# Shaping a minibinder against killer cell lectin-like receptor subfamily F member 2

The target is killer cell lectin-like receptor subfamily F member 2 from Acanthophiinae: MRRYMVSLDENYALLNDTDLIWEVEKLALPLALLTVKHQELEAALADLQAKLSTDWIIHEGKMYYFGDQTLQQEEWVKRCAALKAEIVSIEDKDKQRFLGTSVASRSGHFWIGYKYRAQDSKFVWHNPGVPAYVITGLMDFHSIRKTTSVSLLDSKCPMPYKCWMNHPCDEHQKGICKKSPEMRWLS

The starting design is a minibinder of 66 residues: SIFRIIARRIAMLDPDSPRFESHLRKLASLAEIAHAKGPLSEDEFREVRRLLRAAARRARRARRRR

Modelled complex:
Amino acid sequence: MRRYMVSLDENYALLNDTDLIWEVEKLALPLALLTVKHQELEAALADLQAKLSTDWIIHEGKMYYFGDQTLQQEEWVKRCAALKAEIVSIEDKDKQRFLGTSVASRSGHFWIGYKYRAQDSKFVWHNPGVPAYVITGLMDFHSIRKTTSVSLLDSKCPMPYKCWMNHPCDEHQKGICKKSPEMRWLS
Amino acid sequence: SIFRIIARRIAMLDPDSPRFESHLRKLASLAEIAHAKGPLSEDEFREVRRLLRAAARRARRARRRR
């Protein structure tokens, strides 16, 4: 305790043990009250989010829609646009894990915006401004690459990172849309 | 109320936090959904956006003073 307190403020080194304990108690009470208020507020926010997000899930400040209607991949691209959103893209490993976990509690297959482009002989994200993240553990079961896209499998997948598979784009599957809140006043 | 919960959380945003923008974005998303589903009125939604903008301005000023 003494070493920790001195690391916060060198003046604590001058206190005897009784005075140091008193200073710790003075800091601990206001901090404890503030911590409880923060915890209560965070719990209220989590409860509010759970009650509101039956259609849209908030993750890392973005909103995700897991659509139950089964459509072709291009139809989901258009449906996401009609919702003022985009078919979901993945920027990093944490986003990939989030989507995999989210689908584990759902049924069916979900289209994402990772589609084979014959010009580049590789999969590319629908939104060209997104960093070129490569899906970890993509399972390639279909060889017709110009007509394939990646979908996320449901909870029957044996491992989360093996739940990503290419499919012919004309198959009817559920879909995932993503949008950010309007925040022009921040940038 | 939903407005009070969001407004109080905005007031507790730490302008020096490396997660400030992430937290700000989360509150903006929550307010947008609450407004679209009805529990947050148009006037309350405008006020939430005003509070979020004020928090962002305060964070920018704090960063420039260092």

The site has three parts. A target helix presents Leu41, Leu45, Leu48 and Leu52, with His38 and Glu42 toward one end and Asp55 just past the other. Beside it, target strands carry the nonpolar Trp56, Ile58 and Met63. A stretch from target Lys179 to Trp185 then offers charges, exposed backbone and an aromatic ring. The binder starts with its first helix against the target helix, its second across the middle of the site, and its third on target Trp185.

All structures and binding effects here are computed, and none has been measured. Each mutant is built on, and compared with, the best design so far. Residues belong to the binder unless marked as the target's.

## The edges of the interface

Would Lys37→Tyr be considered an affinity-maturing change?

Prediction: No, it erodes the computed affinity. Lys37, at the end of the second helix, forms a salt bridge with target Asp55 and hydrogen bonds to target Thr54 and the backbone of target Leu52. Tyrosine lacks the positive charge, which may explain the loss. The mutant cannot be placed reliably on the target, so its contacts are unknown. Lys37 stays.

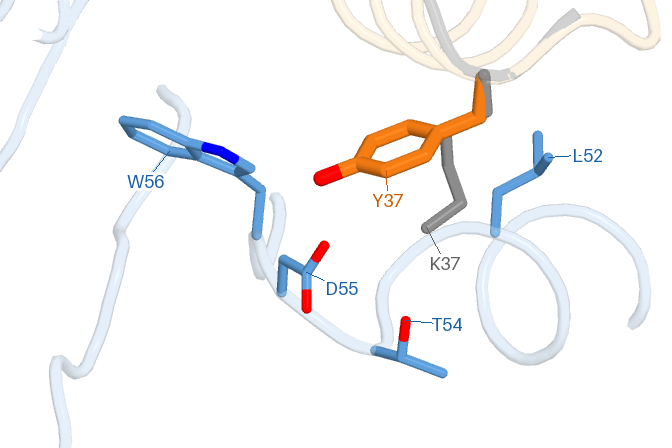
Lys37→Tyr, overlaid on the earlier pose, with the old side chain gray, the new one orange, and target Leu52, Thr54, Asp55 and Trp56 blue. Throughout, dashed lines are the polar contacts of just the one model drawn; the text goes by what most predictions agree on, which may be fewer bonds.

Would Ala62→Arg help or hurt the interaction with the target?

Prediction: Neither, really. This position lies near the end of the third helix, where neither side chain keeps a lasting contact with the target. The added charge seems to have no partner, and the substitution is left behind.

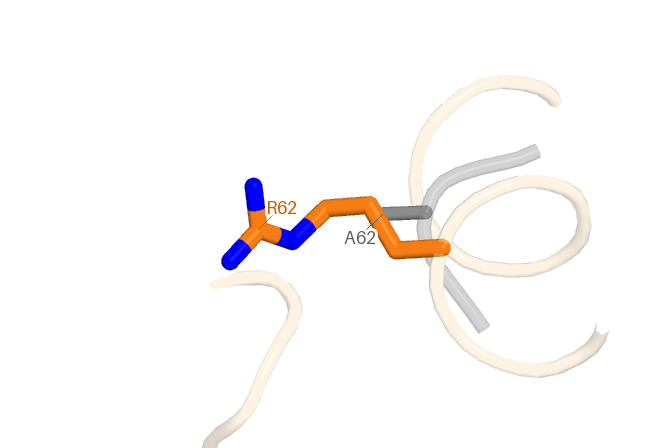
Ala62→Arg, with no target residue near enough to show.

## The second helix and the central patch

Would Arg25→Thr/Pro39→Lys make the binder better?

Prediction: Probably, yes, and by a wide margin. Arg25 rests against target Gly61 and Pro181, while the smaller threonine keeps only the glycine contact. In the loop after the second helix, position 39 just grazes target Leu52 as either proline or lysine.

Contacts also shift elsewhere. Ile2 leaves target Leu48, and Ile5 leaves target Ala44 and Leu45. Arg9 and Met12 reach target Ala44 and Glu40, and Arg19 gains a salt bridge with target Glu42. The binder may be settling into a better position, though neither substitution can take the credit alone. Both are carried forward.

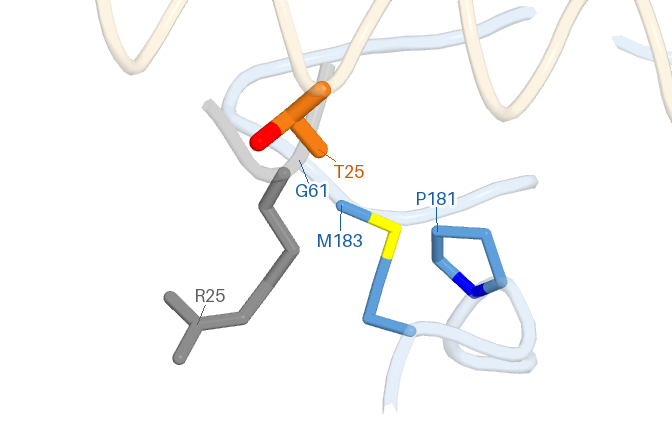
Arg25→Thr beside target Gly61, Pro181 and Met183.

How is the thermodynamic favourability of binding affected by Ala28→Ser?

Prediction: It goes down sharply. Ala28 touches target Met183, whereas serine touches target Pro181. The first helix regains its earlier contacts, and the Arg19 salt bridge disappears. A hydroxyl is costly to bury without a hydrogen-bond partner, so this nonpolar spot plausibly suits a plain methyl group. Alanine stays.

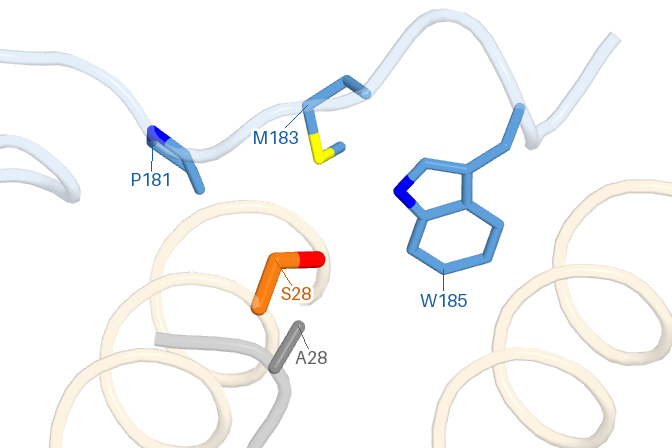
Ala28→Ser among target Pro181, Met183 and Trp185.

Would Ser29→Ala, one residue along, count as affinity maturation?

Prediction: Yes, the modelled affinity improves. Both side chains sit against target Ile58, Met63 and Pro181, so the likely benefit is the removal of a hydroxyl from greasy surroundings. Alanine also favors a helix more than serine does. Nearby, Thr25 picks up target Met183 and Ala28 picks up target Trp185. Ala29 joins the best design so far.

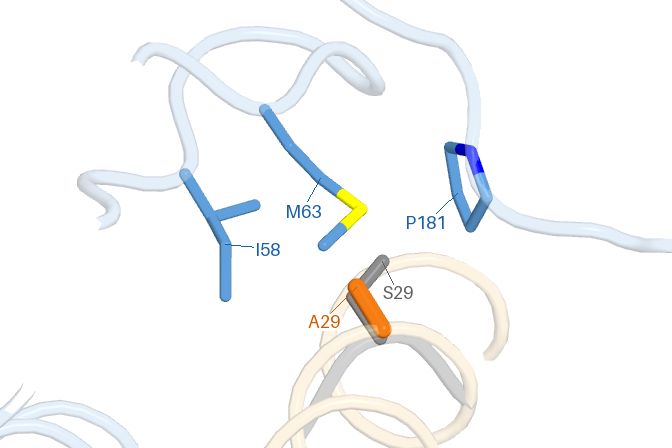
Ser29→Ala facing target Ile58, Met63 and Pro181.

## The polar contacts around the patch

Would Arg19→Leu/Glu32→Leu help or hurt the interaction?

Prediction: Hurt. In the loop before the second helix, position 19 trades its salt bridge with target Glu42 for contact with target His38. Glu32 has a salt bridge with target Lys179 and a hydrogen bond to the backbone of target Glu182, while leucine simply leans on target Pro181. The new packing apparently fails to repay the lost polar bonds, although this pair cannot show which loss matters more. Neither substitution is kept.

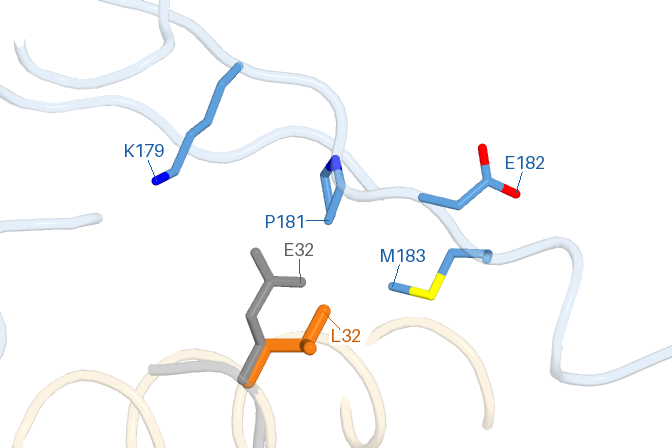
Glu32→Leu near target Lys179, Pro181, Glu182 and Met183.

Would Lys37→Ala/Lys39→Pro make the binder better?

Prediction: Probably not; it looks much worse. Lys37 now only brushes target Leu52 and Ser53, and alanine holds no contact. Lys39 skims target Lys51 and Leu52, while proline rests on that leucine. These modest local changes hardly explain so large a drop. The first helix again returns toward its starting contacts, suggesting that the pair affects how the whole binder sits. Both lysines remain.

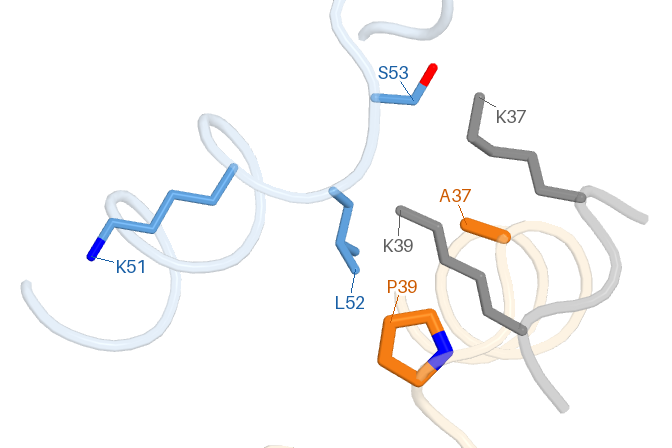
Lys37→Ala/Lys39→Pro beside target Lys51, Leu52 and Ser53.

What does His23→Asp/Leu52→Met/Arg57→Glu do to the thermodynamic favourability of binding?

Prediction: It falls a long way. His23, early in the second helix, lies against target Leu41, Glu42 and Leu45 and hydrogen bonds to that glutamate. Aspartate loses all of this and could be repelled by the same glutamate. In the third helix, the binder's Met52 keeps the leucine's contact with target Trp185, and position 57 has no lasting contact either way. The first helix slips back here too. His23→Asp is the likeliest cause, though it is not tested alone, and all three are dropped.

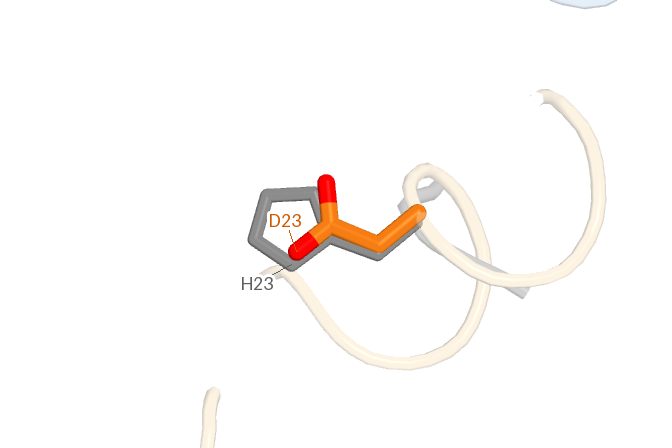
His23→Asp, with the old binder overlaid on the new pose and no target residue near enough to show.

## The two target tryptophans and their neighbors

Would Ala36→Ile/Arg46→Ala/Arg49→Gln be an affinity-maturing change?

Prediction: Yes, it is expected to mature affinity. Ala36 has no steady partner, but the larger isoleucine reaches target Trp56. In the third helix, Arg49 lies on target Trp185, whereas glutamine rests against target Arg184 and hydrogen bonds to its backbone. Position 46 goes from no lasting contact to a faint one with target Arg184.

Elsewhere, Pro18, Leu24 and Leu30 gain target His38, Trp185 and Leu45 respectively, as Arg9 and Met12 give up contacts. Added nonpolar packing, the hydrogen bond and less positive charge near target Arg184 could each contribute. All three substitutions are carried forward.

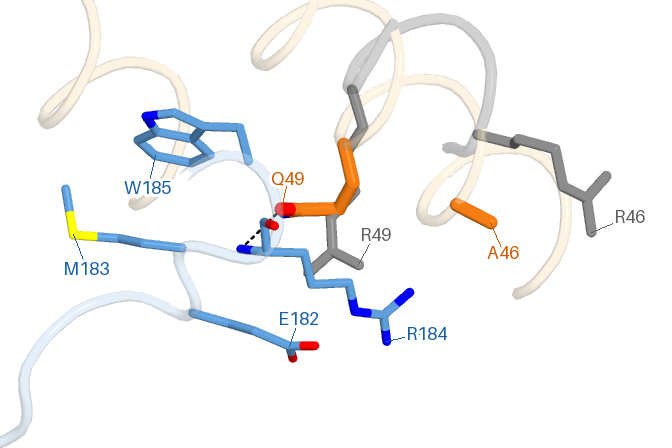
Arg46→Ala/Arg49→Gln along target Glu182, Met183, Arg184 and Trp185.

Would Leu27→Met/Ala46→Leu/Leu52→Lys help or hurt binding?

Prediction: Hurt. Met27 still touches target Leu45, and Leu46 loses only the faint contact with target Arg184. The clearest change is at binder position 52, where lysine leaves target Trp185 and hydrogen bonds to the backbone of target Glu182. Leu24 and Ala28 lose the tryptophan as well. Uncovering that ring may cost more than the new bond returns, and the mutant is set aside.

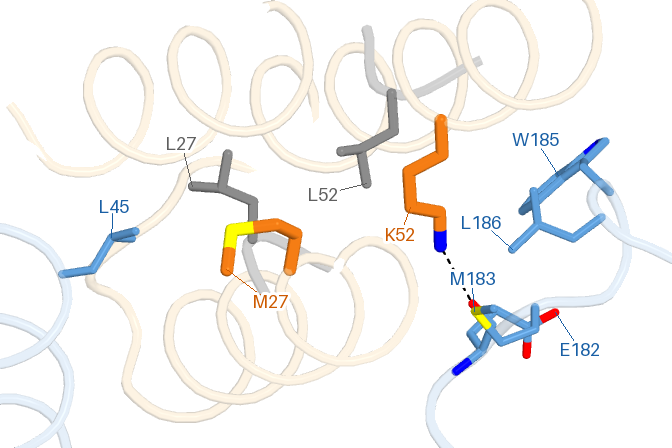
Leu27→Met/Leu52→Lys with target Leu45, Glu182, Met183, Trp185 and Leu186.

Would Thr25→Arg/Lys37→Gln make a better binder?

Prediction: Probably not; it looks far worse. Arginine keeps the threonine's contact with target Met183 but loses target Gly61. In the best design so far, Lys37 touches target Ser53 and pairs with target Asp55. Neutral glutamine loses that salt bridge and only grazes target Leu52, Ser53 and Trp56. Extra bulk at 25, lost charge at 37 or both could be responsible. Thr25 and Lys37 stay.

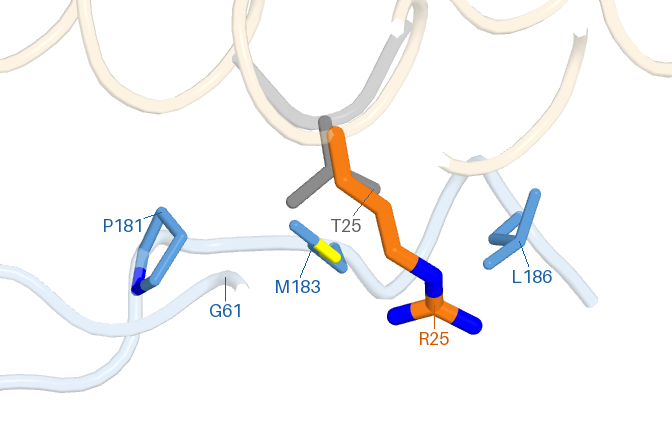
Thr25→Arg near target Gly61, Pro181, Met183 and Leu186.

How does Leu27→Val/Gln49→Ile affect the thermodynamic favourability of binding?

Prediction: It is essentially unaffected. Valine, like leucine, reaches target Leu45. Isoleucine gives up the glutamine's hold on target Arg184 and settles against target Trp185, perhaps an even exchange of a hydrogen bond for nonpolar contact. With no clear gain, the pair is not adopted.

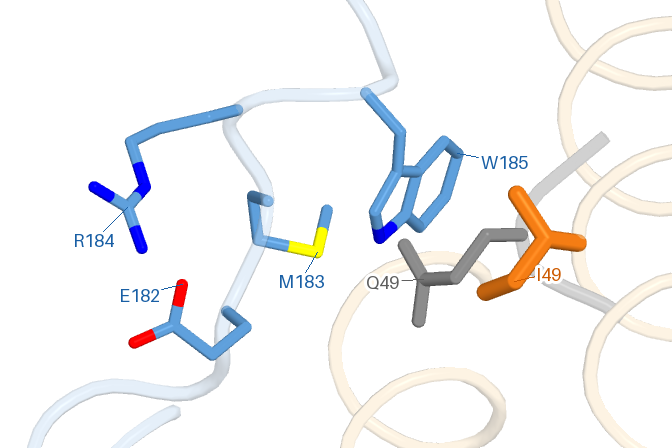
Gln49→Ile beside target Glu182, Met183, Arg184 and Trp185.

Would Leu24→Ala mature the binder's affinity?

Prediction: No, the computed affinity stays flat. Alanine still touches target Trp185, as leucine does, and Ala56 now meets the ring too. The longer side chain seems dispensable, perhaps because several neighbors share this contact. The design retains Leu24.

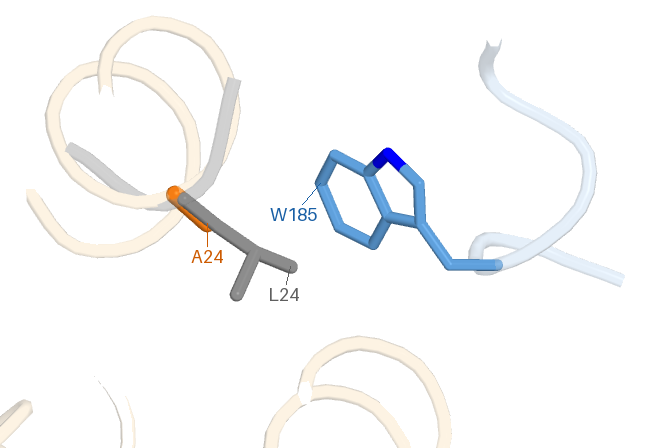
Leu24→Ala against target Trp185.

## The strand surface and the binder's loops

Would Ile33→Glu/Gln49→Ser help or hurt the interaction with the target?

Prediction: Hurt, and badly. Ile33 covers target Trp56 and Ile58, while Gln49 bonds to the backbone of target Arg184. No dependable bound structure emerges for the mutant, so any explanation rests on the old contacts. Placing a carboxylate on that nonpolar surface is the stronger suspect, especially since position 49 has accepted isoleucine, but serine may contribute. Neither is kept.

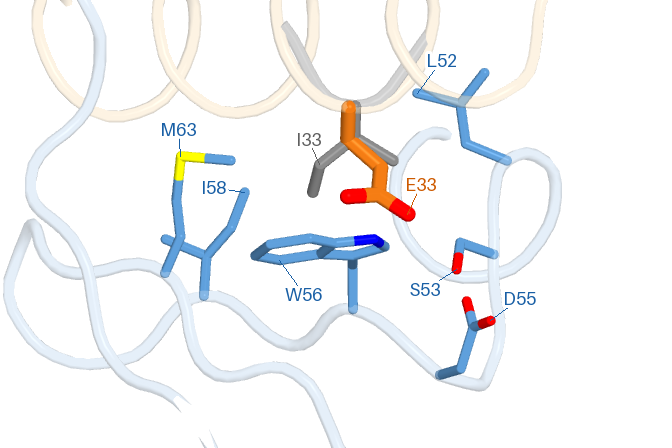
Ile33→Glu, overlaid on the earlier pose, with target Leu52, Ser53, Asp55, Trp56, Ile58 and Met63.

Would Arg19→Leu on its own make the binder better?

Prediction: Probably not; it looks unchanged. Leucine loses the salt bridge with target Glu42 but keeps the contact with target His38. An exposed salt bridge is often worth little, because water serves both charges well. This points toward Glu32→Leu as the costly half of the earlier pair, though the surrounding design has since changed. Arg19 stays.

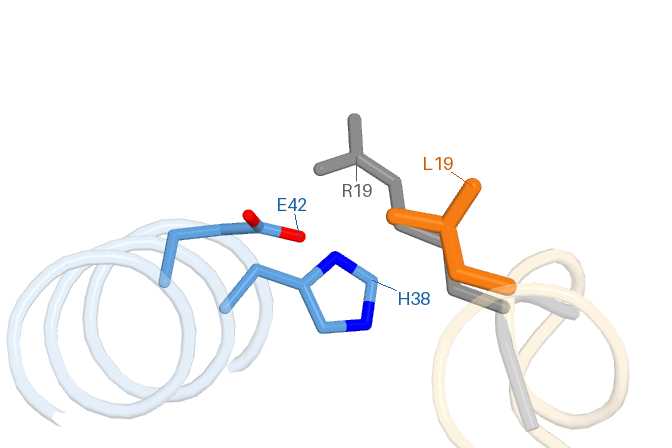
Arg19→Leu next to target His38 and Glu42.

How is the thermodynamic favourability of binding affected by Ile5→Ser/Lys39→Arg/Arg53→Lys?

Prediction: It stays about the same. Ile5, in the first helix, has only a glancing contact with target Leu48, which serine loses as Ile6 takes it up. Arg39 sits more fully on target Leu52 than lysine does, and position 53 touches target Trp185 either way. One marginal contact and two swaps that conserve charge plausibly change little, and none is adopted.

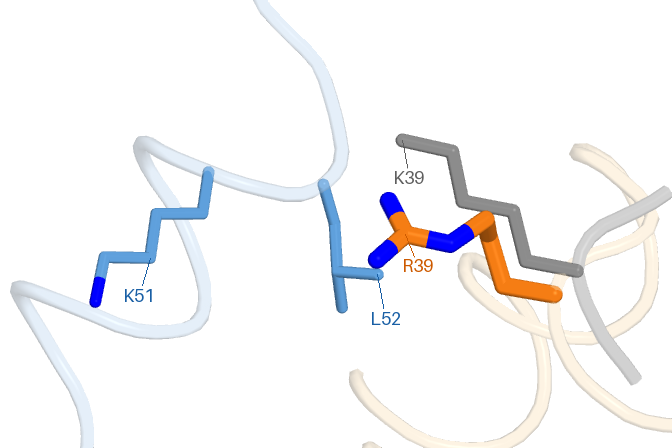
Lys39→Arg beside target Lys51 and Leu52.

## The whole interface

The best design overall carries Arg25→Thr/Ser29→Ala/Ala36→Ile/Pro39→Lys/Arg46→Ala/Arg49→Gln. It is predicted to bind far better than the starting design, and its interface is modelled with confidence.

Its sequence is: SIFRIIARRIAMLDPDSPRFESHLTKLAALAEIAHIKGKLSEDEFAEVQRLLRAAARRARRARRRR

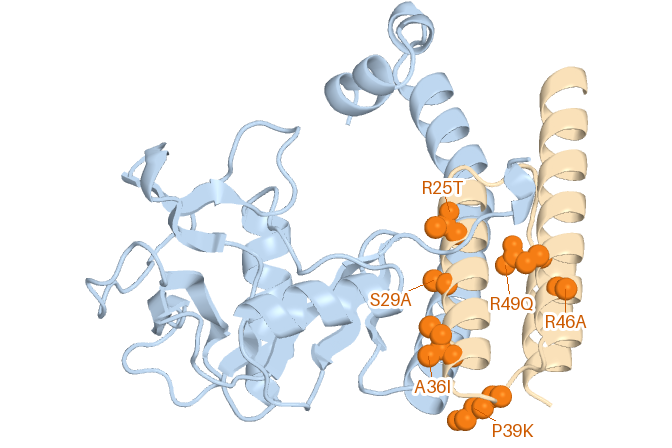
The final complex, with the target pale blue, the binder pale orange, and side chains that differ from the start as orange spheres.

So what does this target want from a binder? The predictions favor a second helix that lays a nonpolar face across the middle of the site. Alanine is preferred to serine at both 28 and 29, the clearest lessons because each is tested alone. Leu30 and Ile33 cover the surface around target Ile58, and Ile36 extends that face along target Trp56.

Around this core, the predictions favor matched polar partners: His23 for target Glu42, Glu32 for target Lys179 and the nearby backbone, and Lys37 for target Asp55. They also favor nonpolar cover for target Trp185, notably from the binder's Leu52. These preferences are inferred from combined substitutions, as are the benefits of Thr25 with Lys39 and of Ile36 with Ala46 and Gln49. Positions 5, 19, 24, 27, 49, 53 and 62 each appear to tolerate at least one alternative.

The predictions argue against hydroxyls at 28 or 29, acidic side chains at 23 or 33, lysine at 52, and removing the charge from 32 or 37.